User: The target is a nuclear transport factor 2 family protein from Alphaproteobacteria.

Target sequence: MAEEEINVEILRNAYNAWHETGGDTRVWSDVFADRLDWGSSMEAMPELVFTRQRAPKQEVIKHYEELASEWSMDFFRVNEFIARGERVIALGECSFTHRQTGRKVRGPKIDLWLFKNGKATEFMEY

Starting antibody Fv, numbered sequentially along each chain: VH: QVQLQQSGPRLVRPSQTLSLTCAISGDSVSSEDATWSWIRQSPSRGLEWLGRTDLLGEWINKYAVSVESRITVNPDTSRNQFTLQLNSVTPEDTALYYCARNGGEEGMVFALGYWGQGTLVTVSS VL: QSALTQPASVSGSPGQSITISCTGTSSNPNFGRDLHWYQQHPDKAPKVLLYEATKRPSGVSSRFSGSKSGNTASLTISGLQAEDQADYHCQSSFKNNAWVFGGGTKLTVL

Modelled complex:
């Protein structure tokens, strides 16, 4: 099995589980390397706009647990994966509702991944 | 203030389709902050959430697994209402049916604060 | 099967405190964040009693309070009164972004 296909299948399973569970961040624990380069530029959720940083995976998971306390996932769908070498791009759509105000944010989603030895060492959200 | 008024038949024969309507006043079915639900209640199963629809750029439906093969929830923007259709009913579908909307005050986003008056539907030959 | 377990009935005397539990499974990652309590008197629709486990809507007495620990939420009614006799339901998110109600608890005021 080619490395590209293995990495895509890891992500497909994780994204499907994440959507199916309504945002259970524990699905990512086996995907992330112990430390990874992590960043986000999702301006529709201003608390997510930050520069890329090297972080232990526990900090990344904690961040998404904190976001889950403020935003409820309506859906998260990945429609396409584009893979070349160690990189995977996930293309899809998501929707979240702010728990306090009811504000809904829906739109296209692009996630950039880099894998080493079956673990994600980079994760960038757009 | 939001009010939900239900209508529909009280007796449905087995194998037919149960159809109920929830008319909305004081709000629009197309409200972006609204989720429109159907719930039923029976002595044996208590309250049972059946499904919902909401406008998230397009109409998105979610249904309980127990009924997902038989249920449709439809918004009707021209009449400002939403409907329940439940196909192939059996006597186990006999219940008091409610429509509901989330909200009721600032900060209460997901809890179901608005309920219709209820419609008792009996499925019997 | 319901993912939320409640006792079928509880009872108490006027002036006492009672607690109703609502226990989820480990498969509900949003337990507590999306947990709501409803009070339902006979022949009436349910009404929101508490939302997000602990928050009270305006107009709900401070005698009603909520708490959570692990996968169990608790509704406490202090200073029990005759009009508290009703059915109590919990509701939470469930897998595949569905919602689910608990089986309900009938409270009898003795």
């Amino acid at each position: 099995m080619a490395e590209e296909e293995i990495n895509v299948e890891i992500l497909r399973n994780a994204y499907n589980a994440w959507h199916e569970t309504g945002g259970d961040t524990r699905v990512w624990s086996d995907v992330f390397a112990d430390r990874l380069d992590w960043g986000s530029s999702m301006e529709a959720m201003p608390e997510l706009v930050f520069t890329r940083q090297r972080a232990p995976k526990q900090e990344v998971i904690k961040h998404y647990e904190e976001l889950a306390s403020e935003w409820s996932m309506d859906f998260f769908r990945v429609n396409e994966f584009i893979a070349r070498g160690e990189r995977v791009i996930a293309l899809g759509e998501c929707s979240f509702t702010h728990r306090q105000t009811g504000r809904k944010v829906r739109g296209p989603k692009i996630d950039l991944w880099l894998f080493k030895n079956g673990k994600a060492t980079e994760f960038m959200e757009y | 203030q939001v009010q939900l008024q239900q209508s529909g038949p009280r007796l449905v024969r087995p194998s037919q389709t149960l159809s109920l309507t929830c008319a909305i006043s004081g709000d629009s079915v197309s409200s972006e902050d609204a989720t429109w639900s159907w719930i039923r209640q029976s002595p044996s199963r208590g309250l049972e959430w059946l499904g919902r629809t909401d406008l998230l750029g397009e109409w998105i439906n979610k249904y309980a697994v127990s009924v997902e093969s038989r249920i449709t929830v439809n918004p009707d923007t021209s009449r400002n209402q939403f409907t329940l259709q439940l196909n192939s009913v059996t006597p186990e579908d006999t219940a008091l049916y409610y429509c509901a909307r989330n909200g009721g005050e600032e900060g209460m986003v997901f809890a179901l604060g608005y309920w219709g008056q209820g419609t008792l539907v009996t499925v019997s030959s | 099967q319901s993912a939320l377990t409640q006792p079928a009935s509880v009872s108490g005397s006027p002036g006492q405190s009672i607690t109703i539990s609502c226990t989820g499974t480990s498969s509900n990652p949003n337990f507590g964040r999306d947990l709501h309590w409803y009070q339902q008197h006979p022949d009436k629709a349910p009404k929101v009693l508490l939302y997000e486990a602990t928050k009270r809507p305006s107009g709900v007495s401070s005698r009603f309070s909520g708490s959570k620990s692990g996968n169990t939420a608790s509704l406490t009614i202090s200073g029990l009164q005759a009009e508290d006799q009703a059915d109590y339901h919990c509701q939470s998110s469930f897998k595949n972004n569905a919602w689910v109600f608990g089986g309900g608890t009938k409270l009898t005021v003795l």

Expert: All structures and binding effects discussed here are computed predictions, not experimental measurements.

User: Would heavy-chain D54S+G57A+F110Y hurt how this antibody sticks to the target?

Expert: Yes, it is predicted to hurt badly. In the parent sequence, Phe110 of CDR-H3 rests against target Ser72, Thr97 and Arg99. In CDR-H2, Gly57 grazes target Arg106, while Asp54 has no steady partner. The variant cannot be placed reliably on the target. The added tyrosine hydroxyl may crowd a snug site, but any of the three mutations could be responsible.

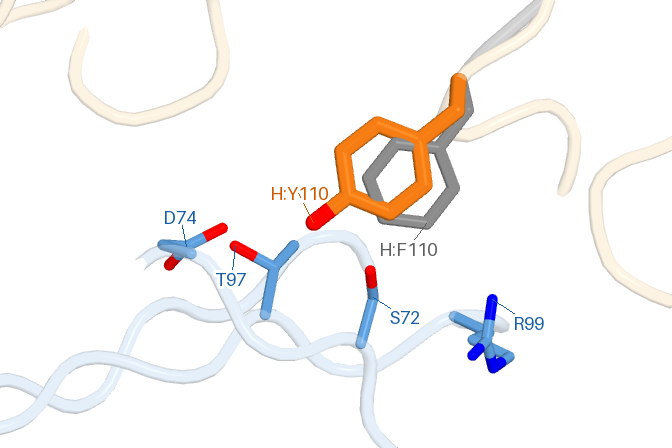
Heavy-chain F110Y is overlaid on the parent pose, with the old side chain gray, the new one orange, and target Ser72, Asp74, Thr97 and Arg99 blue. Throughout, dashed lines are the polar contacts of just the one model drawn; the discussion ignores those that don't recur across predictions.

User: Should light-chain N96L+N97F be avoided?

Expert: Yes, predicted binding drops sharply. In CDR-L3, Asn96 makes a backbone-to-backbone hydrogen bond with target Glu20, and Asn97 brushes target residues including His19, Met73 and Asp74. No dependable binding mode remains, perhaps because hydrophobic replacements suit this largely polar patch poorly.

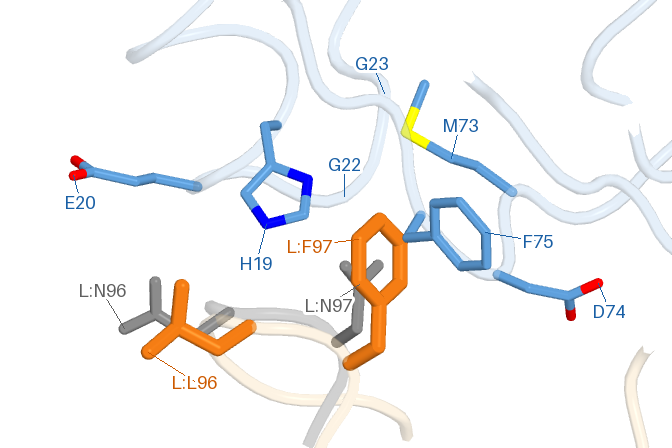
Light-chain N96L+N97F is shown with target His19, Glu20, Met73 and Asp74.

User: Tell me plainly whether heavy-chain D33T+R52N+L55Y helps or harms binding.

Expert: It helps in the predictions, and this variant becomes the parent sequence. In CDR-H1, Asp33 only skims target Lys104, whereas Thr33 settles against target Gly102. In CDR-H2, position 52 still lacks a steady contact and position 55 remains marginal.

Nearby, heavy-chain Asp54 gains salt bridges with target Lys104 and Arg106. These may outweigh what is lost: the contacts of heavy-chain Leu56 with target Asp74, its backbone hydrogen bond to target Arg106, and the bond from light-chain Asn96 to target Glu20. No single mutation can take the credit.

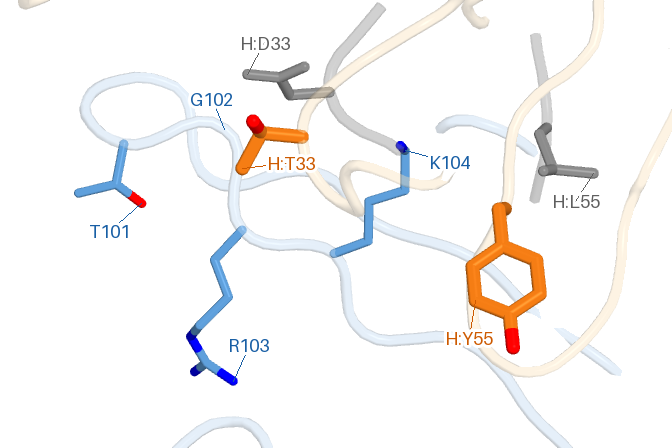
Heavy-chain D33T+L55Y is shown beside target Thr101, Gly102, Arg103 and Lys104.

User: How does heavy-chain V109Y affect the thermodynamic favourability of binding?

Expert: Computed favourability falls steeply. Val109 in CDR-H3 nestles against the target loop from Arg99 to Gly102. With tyrosine, no convincing complex emerges, which suggests that the ring is too large for the space valine fills.

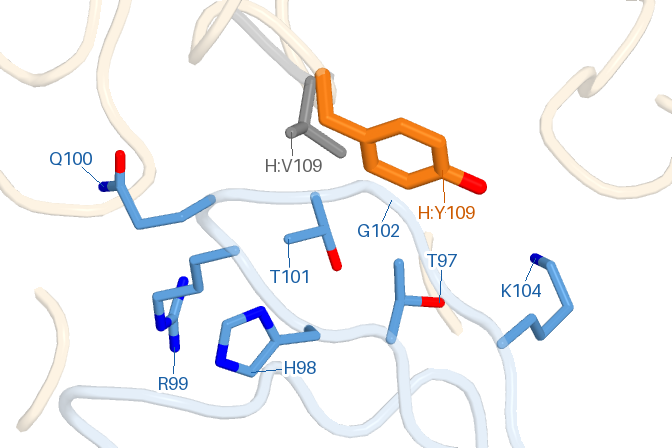
Heavy-chain V109Y is shown with target Thr97 through Gly102 and Lys104.

User: If heavy-chain I60Y+V109S were combined with light-chain N30M, would the antibody lose grip?

Expert: Yes, its grip is expected to loosen. Heavy-chain Ser109 hydrogen-bonds to the backbone of target Arg99 and Gly102, but keeps valine's packing only at Arg99. Heavy-chain Tyr60 lies against target Phe75 and Arg106, as isoleucine does. Light-chain Met30 turns a glancing contact into packing with target Gly23, Asp24 and Ala68. The new contacts may not repay the loss of valine's close fit, although the mutations are not separated here.

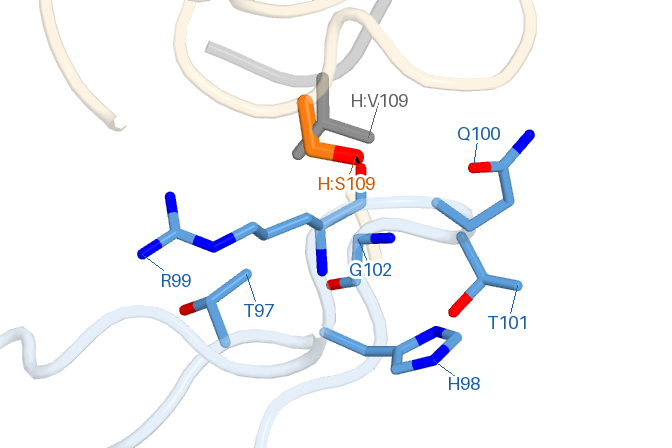
Heavy-chain V109S is shown against target Thr97 through Gly102.

User: Would heavy-chain T33D with light-chain R33K hurt binding?

Expert: No, the predictions show no real effect, and the parent sequence stays. Heavy-chain Asp33 gives up threonine's contact with target Gly102. Light-chain Lys33 in CDR-L1 lies against target Arg99, as arginine does, and trades packing with target Ser69 for a hydrogen bond to its backbone. These changes may be minor or may cancel.

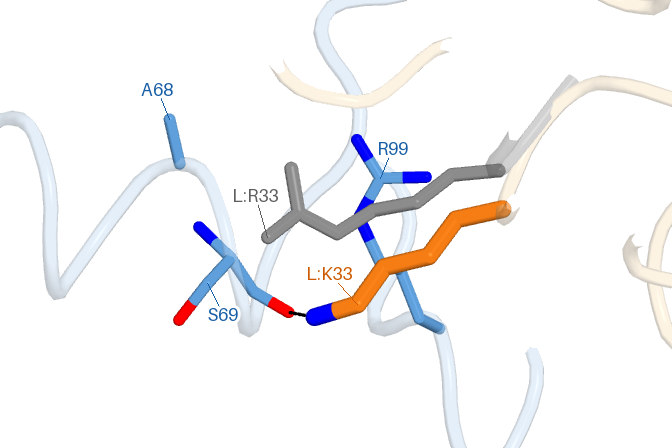
Light-chain R33K is shown near target Ala68, Ser69 and Arg99.

User: Should heavy-chain T33N be avoided?

Expert: Yes, modelled binding is far weaker. Thr33 sits against target Gly102, while the asparagine variant has no trustworthy placement. The contacts do not explain so large a loss, since the similarly sized aspartate is tolerated in the previous variant.

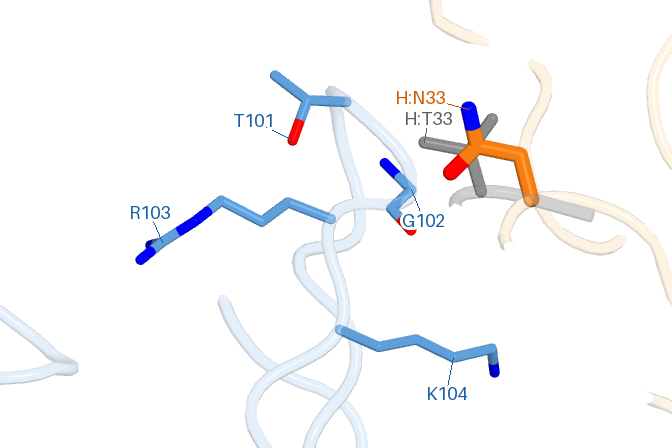
Heavy-chain T33N is shown beside target Thr101 through Lys104.

User: Does light-chain K95N help or harm?

Expert: Neither, really, according to the predictions, so it is not kept. Lys95 in CDR-L3 hydrogen-bonds to target His19 and leans on His19 and Gly22. Asn95 instead contacts target Met73 and Asp74 and bonds to their backbone, apparently an even exchange.

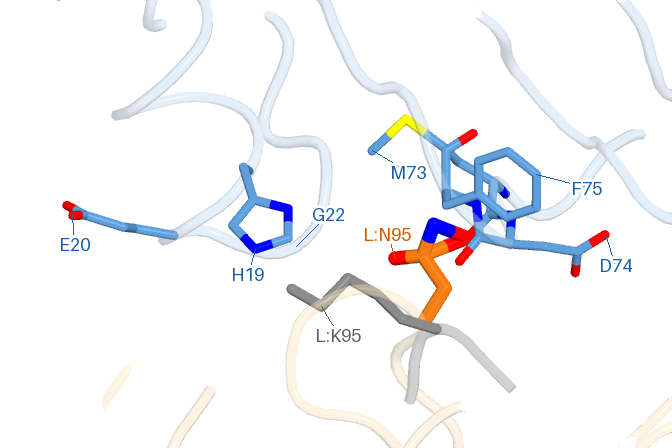
Light-chain K95N is shown with target His19, Gly22, Met73 and Asp74.

User: What does light-chain S93K do to the favourability of binding?

Expert: Predicted favourability goes up, and the mutation joins the parent sequence. Ser93 in CDR-L3 has no stable target contact, but Lys93 hydrogen-bonds to target Ser72 and the backbone of Met73. Light-chain Asn96 also regains its backbone bond with target Glu20, and light-chain Asn97 gains hydrogen bonds to target His19. Lysine's length probably carries a donor across a gap that serine cannot span, and may steady the whole loop.

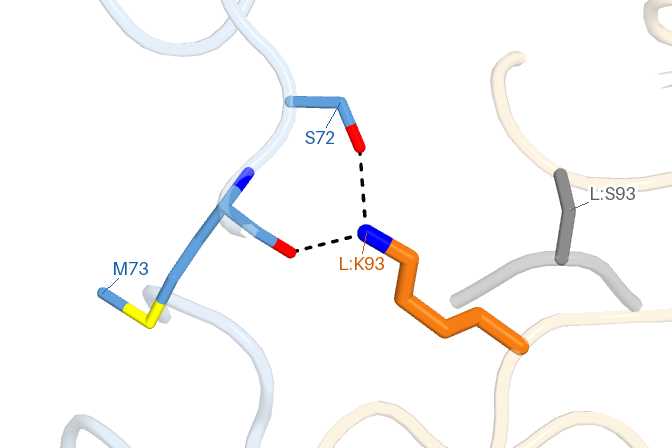
Light-chain S93K is shown with target Ser72 and Met73, with the previous antibody overlaid on the new pose.

User: Would a heavy-chain I60R variant lose grip on the target?

Expert: No, its modelled grip stays about the same, and isoleucine is retained. Ile60 in CDR-H2 covers target Phe75 and Arg106. Arginine instead forms a salt bridge with target Asp74 and a hydrogen bond with target Ser95, but brings positive charge near target Lys104 and Arg106, which may offset the gains. Target Arg106 also switches its salt bridge from heavy-chain Asp54 to Glu58.

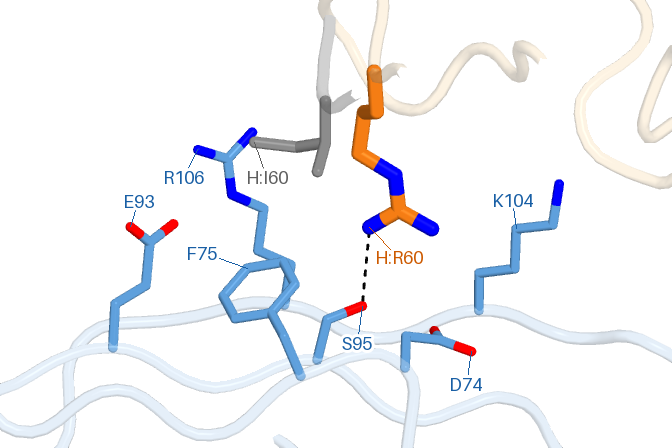
Heavy-chain I60R is shown among target Asp74, Phe75, Ser95, Lys104 and Arg106.

User: Would heavy-chain L56H hurt how the antibody sticks?

Expert: No, little effect is predicted, and leucine stays. Both side chains lie against target Lys104 and Arg106, so histidine seems an adequate substitute, even though heavy-chain Glu32 loses its backbone hydrogen bond to that lysine.

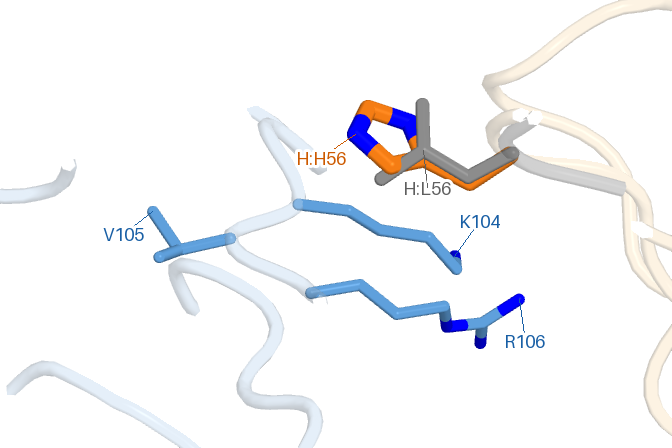
Heavy-chain L56H is shown with target Lys104, Val105 and Arg106.

User: Is heavy-chain E32D+V109E something to avoid?

Expert: Yes, computed binding drops greatly, with no reliable complex. Glu32 bonds to target Lys104 through its own backbone, which aspartate could in principle also do. The likelier cause is replacing Val109 with a longer, charged residue against the target's Arg99 to Gly102 loop, though this pair does not isolate it.

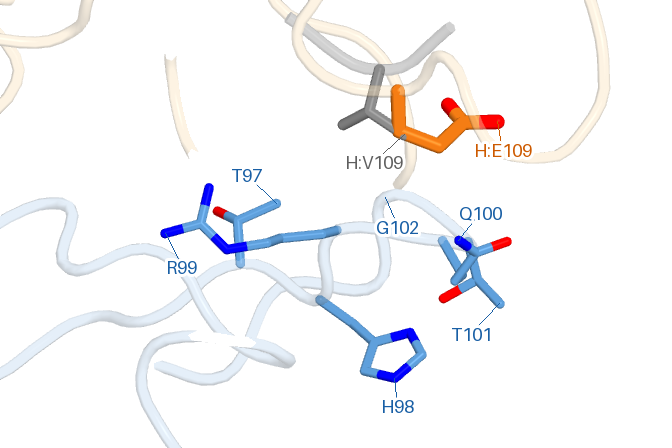
Heavy-chain V109E is shown beside target Thr97 through Gly102.

User: Plainly, does heavy-chain T33E+N61Y help or harm?

Expert: Neither, as modelled, so the parent sequence stands. Thr33 now only grazes target Gly102 and Lys104, and glutamate makes no lasting contact. Position 61 has no steady partner with either side chain, so there seems little to gain or lose.

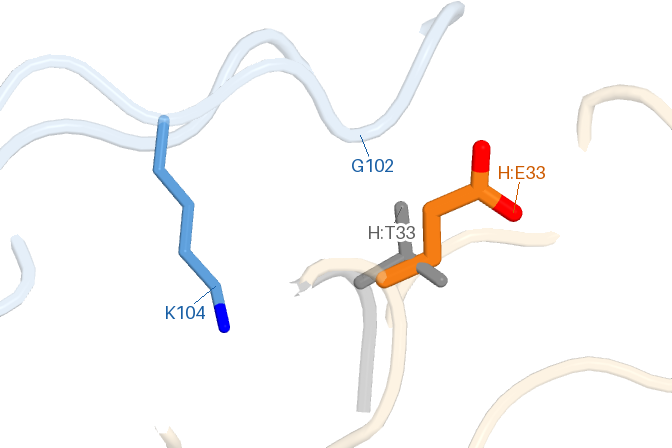
Heavy-chain T33E is shown near target Gly102 and Lys104.

User: How is the favourability of binding affected by heavy-chain T33W+T35E with light-chain F94K?

Expert: It is predicted to fall a long way, leaving no credible binding mode. The original contacts are all faint: heavy-chain Thr33 and Thr35 skim target Lys104, and light-chain Phe94 skims target Glu20. They do not explain the loss, although new bulk and charge might distort the antibody's loops.

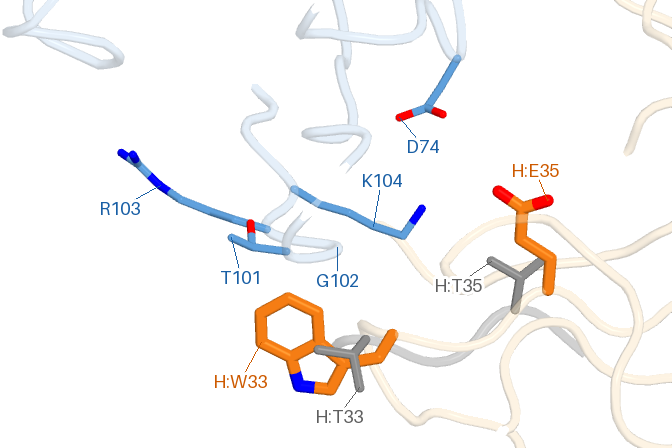
Heavy-chain T33W+T35E is shown with target Asp74 and Thr101 through Lys104.

User: With heavy-chain N52R and light-chain P29K, would the antibody lose grip?

Expert: No, its grip is expected to tighten, and both mutations are carried forward. Pro29 in CDR-L1 only brushes target Asp24 and Arg26, whereas Lys29 reaches Glu65 on a target helix, packing against it and forming a salt bridge. Heavy-chain Arg52, the starting residue restored, lightly touches target Asp74, where asparagine has no steady contact. The salt bridge is the more plausible contributor, but neither mutation appears alone.

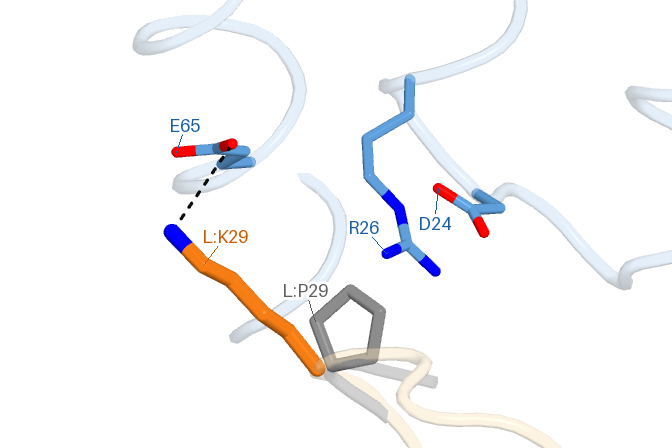
Light-chain P29K is shown with target Asp24, Arg26 and Glu65.

User: Which sequence ranks best overall?

Expert: The one carrying heavy-chain D33T+L55Y and light-chain P29K+S93K. It is predicted to bind far better than the start, with a confidently modelled interface.

Its sequence: VH: QVQLQQSGPRLVRPSQTLSLTCAISGDSVSSETATWSWIRQSPSRGLEWLGRTDYLGEWINKYAVSVESRITVNPDTSRNQFTLQLNSVTPEDTALYYCARNGGEEGMVFALGYWGQGTLVTVSS VL: QSALTQPASVSGSPGQSITISCTGTSSNKNFGRDLHWYQQHPDKAPKVLLYEATKRPSGVSSRFSGSKSGNTASLTISGLQAEDQADYHCQSKFKNNAWVFGGGTKLTVL

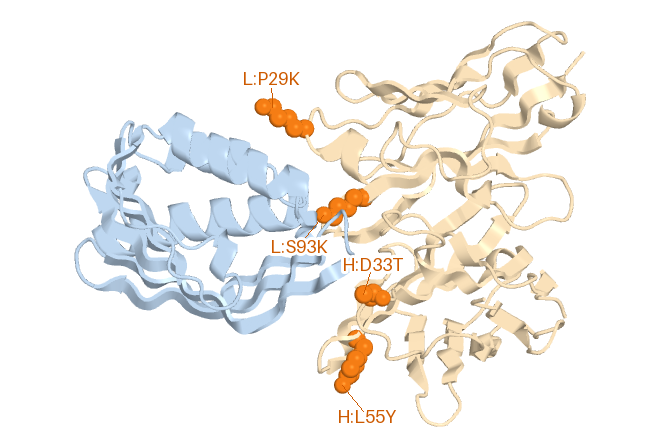
The whole final complex shows the target in pale blue and the antibody in pale orange, with side chains that differ from the start as orange spheres.

User: What does this target want from a binder?

Expert: The predictions favour close hydrophobic packing around target Arg99, from compact heavy-chain Val109 and aromatic Phe110, with light-chain Asp34 supplying the opposite charge. Target Lys104 and Arg106 suit an acidic heavy-chain Asp54, supported by packing from heavy-chain positions 56 and 60, which tolerate some change.

On the light chain, they favour a long hydrogen-bond donor, Lys93, for target Ser72 and Met73, and probably a positive charge at position 29 for target Glu65. Small, polar light-chain Asn96 and Asn97 suit the patch around target His19 and Glu20.

They argue against tyrosine at heavy-chain 109 and asparagine at heavy-chain 33. With less certainty, because the mutations come in groups, they also disfavour serine or glutamate at heavy-chain 109 and hydrophobic replacements at light-chain 96 and 97.